The target is an AAA family ATPase from Bacillaceae.

Target sequence: MQNRNNSSIYIISGPYGVGKSTVSNALAQEIEEAALIEGDLIKLMFRGKIQPPREEMRAIIWKNILSLTRNFLENNINVIIDYVVYSELEWLDKHLSDLNVKIHYVVLRADDETIIRRLNQRGDDYLIEGSLYLLDKLENFLPNKNYLYDTTNKQPGEIIHDLISRFDQFCL

Starting minibinder sequence: SEAEVLLEILEELIQEAVKLAKTEEERRKVRQKFYHLADELEAAMDFEDDEEEFEVGIPIVQRAAQIYIEQKRQ

Predicted structure:
């Protein structure tokens, strides 16, 4: 009974190139019992010849993330969600409100030069324009204002130690 | 909306690019690459007005088409 109330959810959002995957994986290594749910891997599950309409896919992905989250929390496992949140934050908060658990929401950002450099180093230069677009939209989206975390010129270990000490400031 | 037409075009490009892939590893990488481009268009549909989402979406689809053409040449 009480163990379920001590488990937490960590939502790691942000555009490509800010270090989202690196941060979410490093966080999973610091939490004793944690499951990492990667939204991009759920999206890759759509293998059929007939795909659902694109406007429905995102809702299906989030519903599956939430179902997995509930199951892990019921078994006293902390949940890290690595998936970009657009304007759905209010919807997510409502659908998680019955769980009575802490929800930490972090929106990673970095300066343009850092994102460009990181994407080029990965061979993902085709993503630069869209990543900078999404960075602008996410960091200027008013509901995200208090949840932004700057990864510019920081190493992954540095980021995780800082975030762990400050997660109470990222609670919904 | 006009952005929904762009999504349909992008979906056609994804299916054609997947057909060109010869191994399961190649198909996975192709899906991942084009799904990232679809994410950009979906973000525009989420944040922008109808007019702005179309204007943002055209370069995305153009980039996807360019990637497909380069893949077909290989």
């Amino acid at each position: 009974m009480q163990n379920r109330n001590n488990s937490s959810i960590y939502i790691i959002s942000g555009p490509y190139g800010v270090g989202k995957s690196t941060v979410s994986n490093a966080l999973a290594q610091e939490i004793e019992e944690a499951a990492l749910i990667e939204g991009d891997l759920i999206k890759l599950m759509f293998r059929g010849k007939i795909q659902p309409p694109r406007e429905e896919m995102r809702a299906i992905i989030w519903k599956n993330i939430l179902s997995l989250t509930r199951n892990f929390l019921e078994n006293n496992i902390n949940v890290i969600i690595d998936y970009v949140v657009y304007s759905e934050l209010e919807w997510l908060d409502k659908h998680l409100s019955d769980l009575n658990v802490k929800i930490h929401y972090v929106v990673l950002r970095a300066d343009d030069e850092t994102i460009i450099r990181r994407l080029n180093q990965r061979g993902d230069d085709y993503l630069i324009e869209g990543s900078l677009y999404l960075l602008d939209k996410l960091e200027n989206f008013l509901p995200n204002k208090n949840y932004l975390y700057d990864t510019t010129n920081k190493q992954p270990g540095e980021i995780i130690h800082d975030l762990i000490s400050r997660f109470d400031q990222f609670c919904l | 909306s006009e952005a929904e037409v762009l999504l349909e075009i992008l979906e056609e490009l994804i299916q054609e690019a997947v057909k060109l892939a010869k191994t399961e590893e190649e198909r996975r990488k192709v899906r991942q690459k084009f799904y990232h481009l679809a994410d950009e268009l979906e973000a525009a549909m989420d944040f922008e007005d109808d007019e702005e989402e179309f204007e943002v979406g055209i370069p995305i689809v153009q980039r996807a088409a360019q990637i497909y053409i380069e893949q077909k040449r290989q």

Every structure here is a model, and every binding outcome is a prediction rather than a measurement.

## Mutant 1

Is changing the binder's tyrosine 35 to glycine, leucine 37 to asparagine and arginine 63 to histidine deleterious to binding?

Result: Yes, it is predicted to be highly deleterious. In the starting design, Tyr35 lies against target Lys43 and Leu44 and hydrogen-bonds to the target's Phe46 backbone. Leu37 and Arg63 both touch target Tyr126, and Arg63 forms a salt bridge with target Glu129. The mutant cannot be placed reliably, and no single substitution can be blamed. The starting sequence remains our working design.

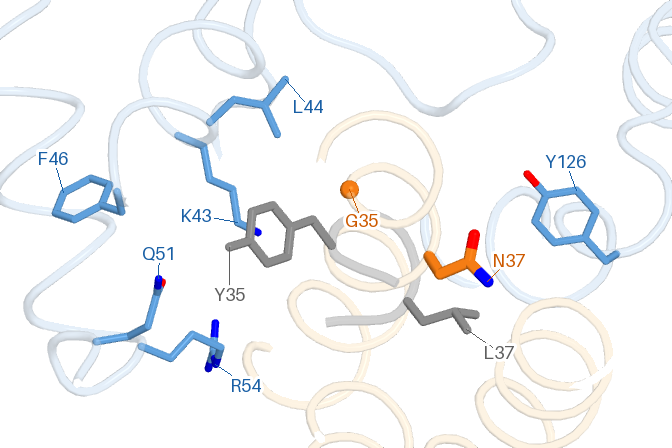
Tyrosine 35 to glycine and leucine 37 to asparagine, with old side chains gray, new ones orange, and target residues including Lys43, Leu44 and Tyr126 blue. Throughout, dashed lines are the polar contacts of just the one model drawn; the text goes by what most predictions agree on, which may be fewer bonds.

## Mutant 2

Up, down, or flat: binding after changing glutamate 42 to lysine?

Result: Sharply down, in the prediction. Glu42, on the binder's second helix, pairs with target Lys43. The mutant has no dependable pose, but a likely explanation is that reversing the charge turns attraction into repulsion.

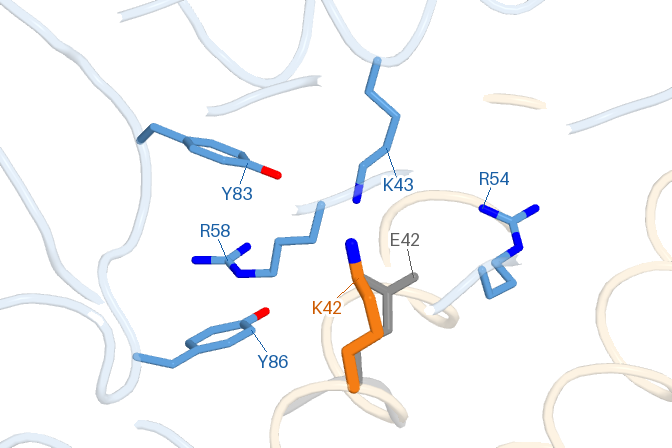
Glutamate 42 to lysine, overlaid on the earlier pose near target Lys43, Arg54 and Arg58.

## Mutant 3

After changing alanine 43 to leucine, does the binder bind more or less avidly?

Result: Less avidly, the model suggests. Ala43 rests its methyl group against target Tyr86. Leucine may be too bulky for that space, though the mutant's placement is too uncertain to show it.

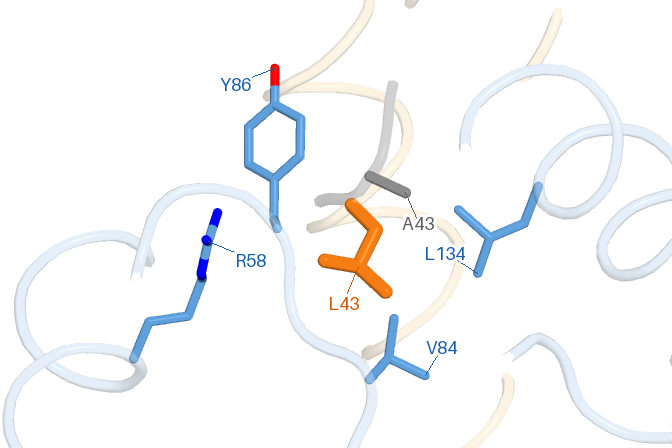
Alanine 43 to leucine, near target Val84, Tyr86 and Leu134.

## Mutant 4

Does changing leucine 37 to phenylalanine harm binding?

Result: No; it is predicted to help greatly. Both side chains reach from the second helix to target Tyr126, but a flat aromatic ring plausibly fits that tyrosine better than branched leucine does. Elsewhere, binder Gln32, Ala38 and Asp46 gain packing with target Leu44, Arg54 and Ser87, respectively. Hydrogen bonds from Tyr35 and Arg63 to the target backbone disappear, as does Glu42's salt bridge. Phe37 joins the working design.

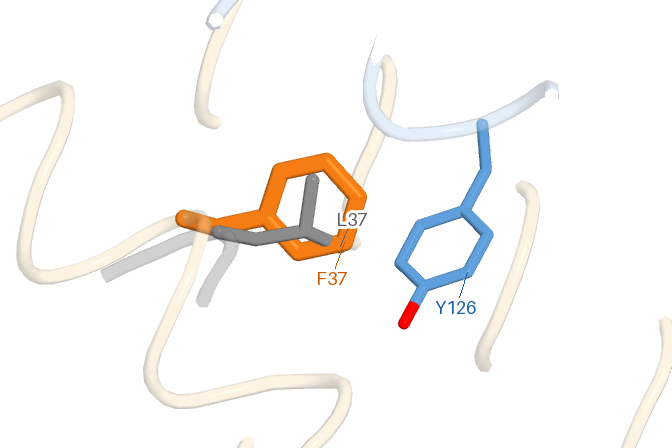
Leucine 37 to phenylalanine, beside target Tyr126.

## Mutant 5

Up, down, or flat: binding after changing glutamate 11 to tyrosine, isoleucine 14 to aspartate and phenylalanine 47 to valine?

Result: Predicted binding is far down. On the first helix, Glu11 pairs with target Arg54, which Ile14 only grazes. Phe47, at the end of the second helix, nestles among target Tyr86, Lys137, Leu138 and Phe141. Valine would probably fill that site poorly, but without a trustworthy pose or separate substitutions, the cause stays open.

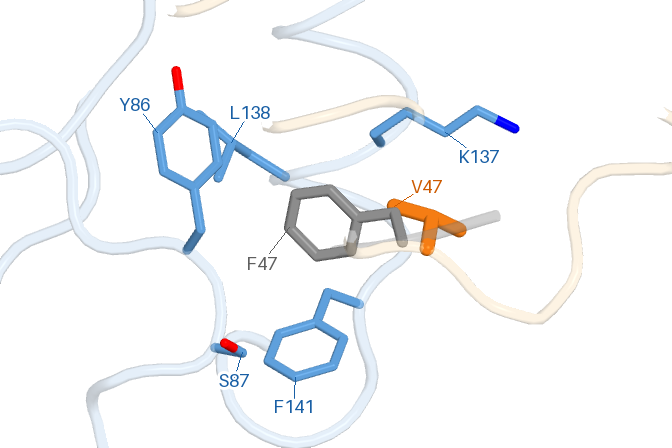
Phenylalanine 47 to valine, among target Tyr86, Lys137, Leu138 and Phe141.

## Mutant 6

After changing tyrosine 35 to valine, histidine 36 to isoleucine and glutamine 71 to lysine, is binding more or less avid?

Result: Much less avid, by prediction. Val35 still touches target Lys43 and Leu44, trading Arg54 for Asp40. Ile36 stays against target Tyr16 and Leu127 but loses histidine's hydrogen bond to Tyr16 and its contact with Tyr126. Position 71 makes no lasting contact either way. The binder shifts, and its Leu7 and Glu11 let go of target Arg54. We cannot assign the loss to one substitution.

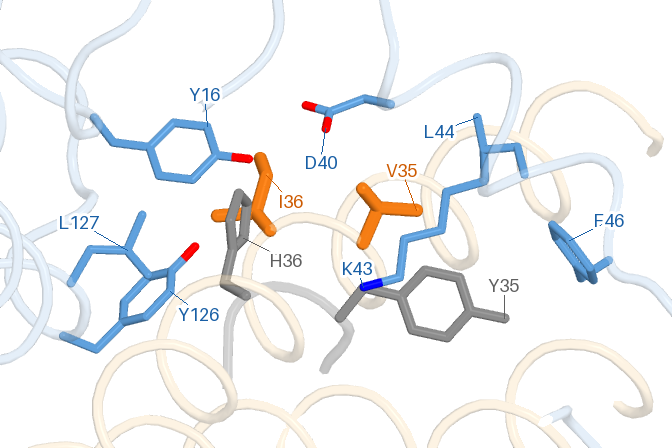
Tyrosine 35 to valine and histidine 36 to isoleucine, near target Tyr16, Lys43, Leu44 and Leu127.

## Mutant 7

Is changing phenylalanine 47 to tyrosine deleterious to binding?

Result: Yes, the model finds it deleterious. Tyr47 gains a hydrogen bond to the backbone of target Tyr86 but loses contact with target Leu138, and binder Asp46 loses its packing against target Ser87. This largely nonpolar site seems to prefer a ring without a hydroxyl.

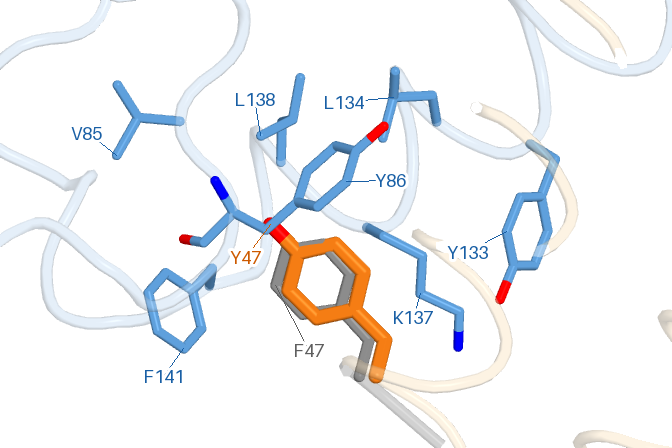
Phenylalanine 47 to tyrosine, with target Tyr86, Lys137, Leu138 and Phe141.

## Mutant 8

Up, down, or flat: binding after changing isoleucine 14 to lysine, histidine 36 to arginine and aspartate 46 to glutamate?

Result: About flat, as computed. Lys14 finds no stable partner. Arg36 exchanges a hydrogen bond with target Tyr16 for a salt bridge with target Asp40. Glu46 keeps aspartate's hydrogen bonds to target Ser87 and reaches target Arg54, which binder Glu11 releases. Gains and losses may cancel, and the working design stays as it is.

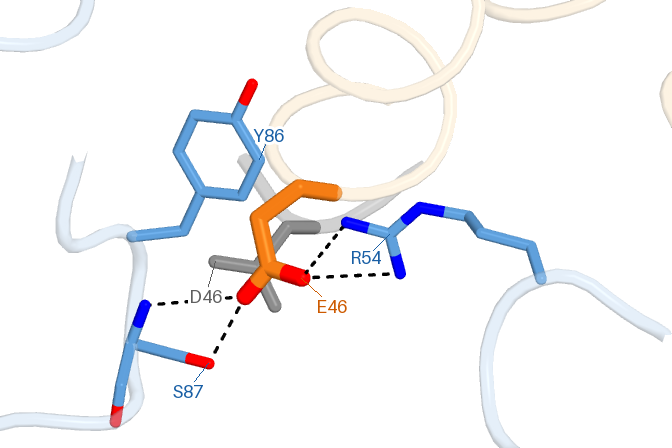
Aspartate 46 to glutamate, near target Arg54, Tyr86 and Ser87.

## Mutant 9

After changing leucine 7 to tyrosine, does the binder bind more or less avidly?

Result: Apparently neither; predicted binding looks unchanged. Either side chain leans from the first helix onto target Arg54. That arginine swaps binder partners, gaining Glu4, Glu42 and Met45 while losing Glu11 and Ala38, with no evident net benefit. The working design keeps Leu7.

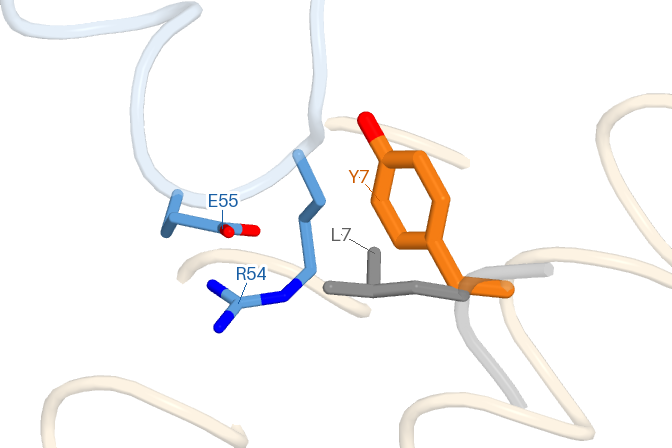
Leucine 7 to tyrosine, beside target Arg54 and Glu55.

## Mutant 10

Is changing phenylalanine 37 to tyrosine harmful to binding?

Result: Yes, it is predicted to be harmful. Both rings lie against target Tyr126, and the contacts do not explain the difference. One possibility is that the hydroxyl is partly shielded from water without gaining a partner.

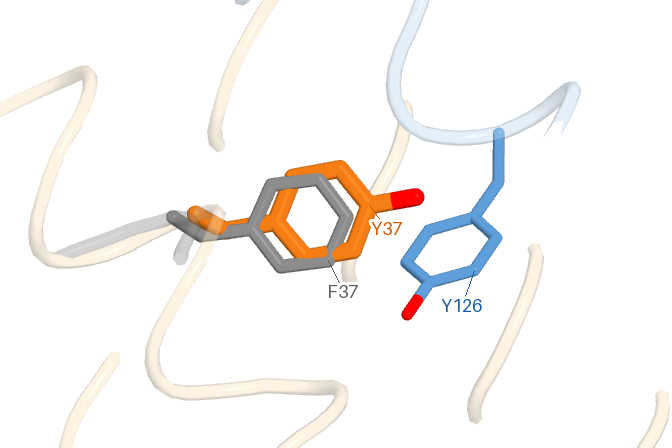
Phenylalanine 37 to tyrosine, next to target Tyr126.

## Mutant 11

Up, down, or flat: binding after changing glutamate 11 to phenylalanine, lysine 33 to glutamate and phenylalanine 47 to tyrosine?

Result: Steeply down, the model predicts. Phe11 cannot reproduce glutamate's salt bridge to target Arg54, and Glu33 reverses a charge beside target Tyr126. Tyr47 is already unfavorable alone, so the larger drop suggests a further cost from one or both companions. No reliable pose emerges to show how.

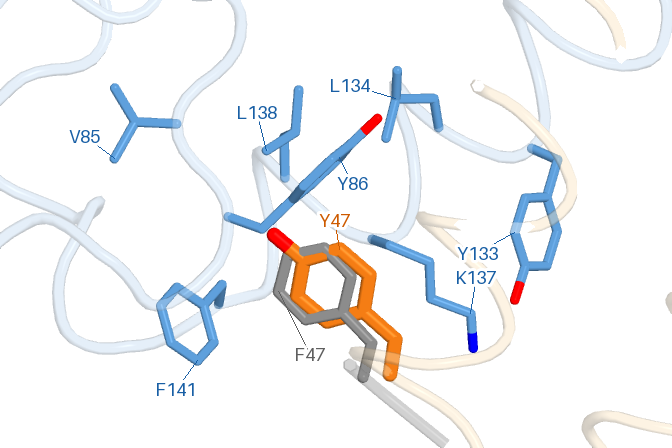
Phenylalanine 47 to tyrosine, near target Tyr86, Leu138 and Phe141.

## Mutant 12

After changing aspartate 39 to glutamate, is binding more or less avid?

Result: Less avid, according to the model. Asp39, midway along the second helix, hydrogen-bonds to target Tyr16 and pairs with target Lys43. Glutamate gives up both interactions and extends to target Val84 and Leu134, while staying near the target's negative Asp40. The extra methylene probably carries the charge into less hospitable surroundings.

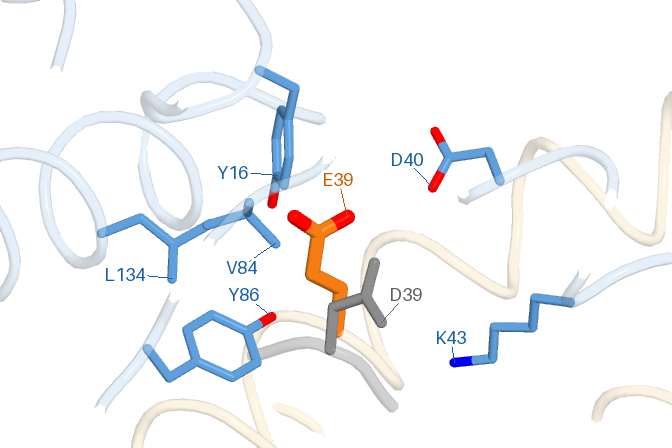
Aspartate 39 to glutamate, among target Tyr16, Asp40, Lys43, Val84 and Leu134.

## Mutant 13

Is changing aspartate 46 to phenylalanine deleterious to binding?

Result: No; it is predicted to be advantageous. Phe46 forfeits aspartate's hydrogen bonds to target Ser87, yet still touches target Tyr86 and Ser87 and now reaches Phe141. Binder Asp39 also loses a backbone hydrogen bond to target Tyr86. Enlarging the aromatic cluster around binder Phe47 apparently outweighs these polar losses. The working design now carries Phe37 and Phe46.

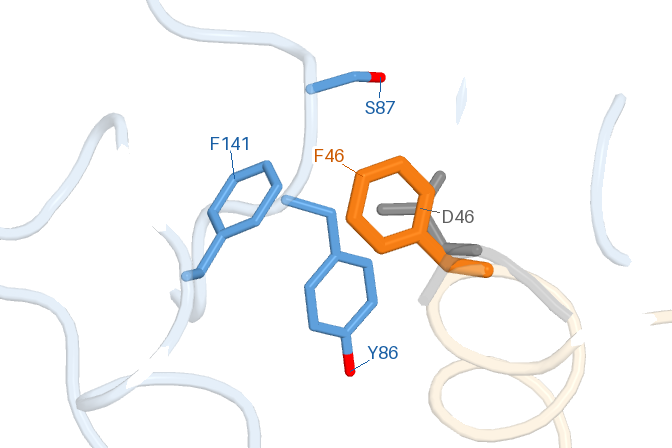
Aspartate 46 to phenylalanine, with target Tyr86, Ser87 and Phe141.

## Mutant 14

Up, down, or flat: binding after changing glutamine 15 to glutamate, lysine 29 to glutamate and tyrosine 35 to valine?

Result: Far down, in the prediction. Position 15 loses a glancing contact with target Lys49, position 29 has no regular partner before or after, and Val35 touches target Asp40 as well as Lys43 and Leu44. The binder shifts, losing Glu11's salt bridge to target Arg54 and Arg63's packing against target Glu129. The added negative charge may contribute, but nothing isolates it.

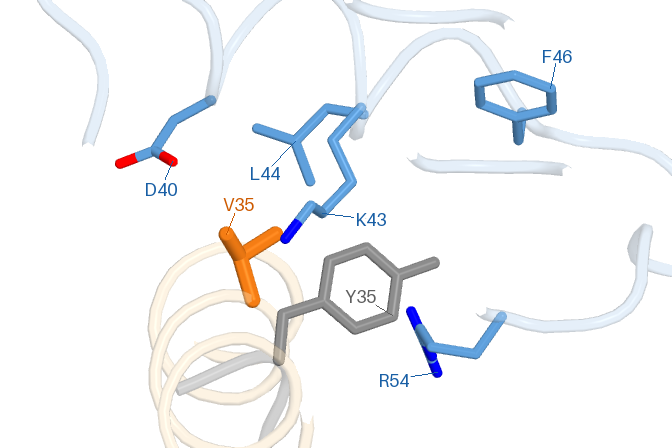
Tyrosine 35 to valine, near target Asp40, Lys43 and Leu44.

## Mutant 15

After changing glutamate 48 to leucine, does the binder bind more or less avidly?

Result: Much less avidly, the model suggests. From the loop after the second helix, Glu48 hydrogen-bonds to target Tyr133 and forms a salt bridge with target Lys137. Leucine still touches Tyr133 but can make neither polar interaction, and neighboring Phe47 loses target Leu138. The carboxylate probably helps anchor this end of the binder.

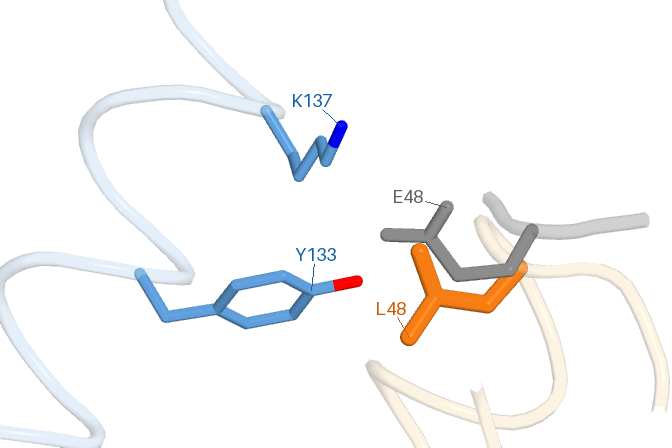
Glutamate 48 to leucine, beside target Tyr133 and Lys137.

## Mutant 16

Does changing leucine 7 to tyrosine, tyrosine 35 to valine and alanine 44 to valine harm binding?

Result: No; predicted binding improves. Tyr7 stays against target Arg54 and adds a hydrogen bond to target Lys43. Val35 again meets target Asp40, Lys43 and Leu44, while Val44 settles against target Tyr133, which alanine only brushes.

Recall that Tyr7 alone is neutral and that Val35 appears in two much poorer mutants. Perhaps the smaller Val35 lets Tyr7 reach Lys43, or perhaps Val44 supplies the gain; this mutant cannot tell us. All three enter the working design.

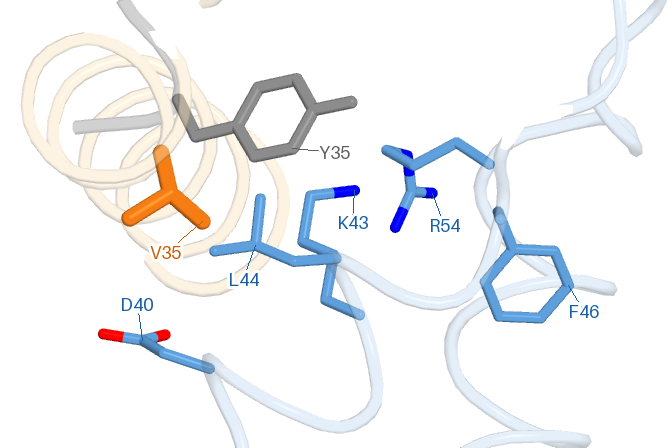
Tyrosine 35 to valine, with target Asp40, Lys43, Leu44 and Arg54.

## Mutant 17

Up, down, or flat: binding after changing glutamate 40 to tryptophan?

Result: Down, as modeled. Glu40 hydrogen-bonds to target Tyr16 and touches target Gly130. Tryptophan keeps Gly130 and adds target Glu129 and Tyr133, but leaves Tyr16. Binder Glu4 also releases target Arg54, and Tyr7 loses its hydrogen bond. The new packing seems not to repay those losses.

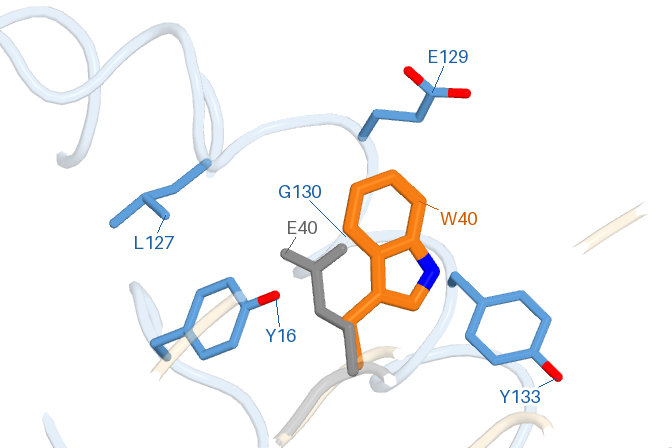
Glutamate 40 to tryptophan, among target Tyr16, Glu129, Gly130 and Tyr133.

## Mutant 18

After changing glutamate 42 to aspartate, is binding more or less avid?

Result: Apparently neither; the prediction is about the same. Glu42 pairs with target Arg54, whereas Asp42 also pairs with target Lys43 and Arg58. Meanwhile, the first helix rearranges its contacts, losing Glu4's salt bridge and the hydrogen bonds of Tyr7 and Gln15, though Glu4 gains bonds to the target backbone. Charge seems to matter more than length at position 42, and Glu42 stays.

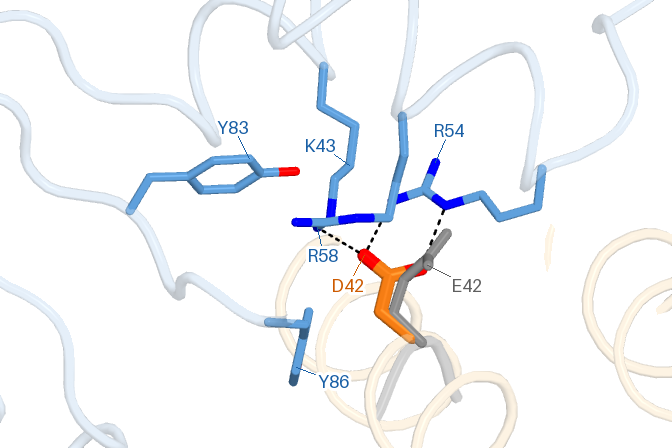
Glutamate 42 to aspartate, near target Lys43, Arg54, Arg58 and Tyr86.

## What does this target want?

The best design is mutant 16, predicted to bind far better than the start. It carries leucine 7 to tyrosine, tyrosine 35 to valine, leucine 37 to phenylalanine, alanine 44 to valine and aspartate 46 to phenylalanine.

Final sequence: SEAEVLYEILEELIQEAVKLAKTEEERRKVRQKFVHFADELEAVMFFEDDEEEFEVGIPIVQRAAQIYIEQKRQ

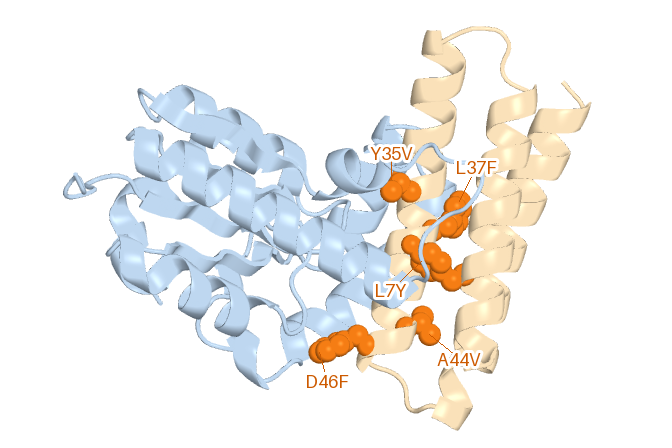
The final complex, with the target pale blue, the binder pale orange and side chains that differ from the start as orange spheres.

The binder's second helix carries most of the modeled interface. The predictions favor phenylalanine at 37, against target Tyr126, and at 46 and 47, against target Tyr86 and Phe141. Between them, position 43 does better with alanine than leucine.

They also favor well-placed acids: aspartate at 39, glutamate at 40 beside target Tyr16, either acid at 42 facing the target's basic patch, and glutamate at 48 for target Tyr133 and Lys137. Binder Tyr7, Val35 and Val44 are supported only as a set.

The predictions argue against adding a hydroxyl at 37 or 47, lengthening the acid at 39, placing bulky nonpolar groups at 40 or 43, reversing the charge at 42, or removing it at 48.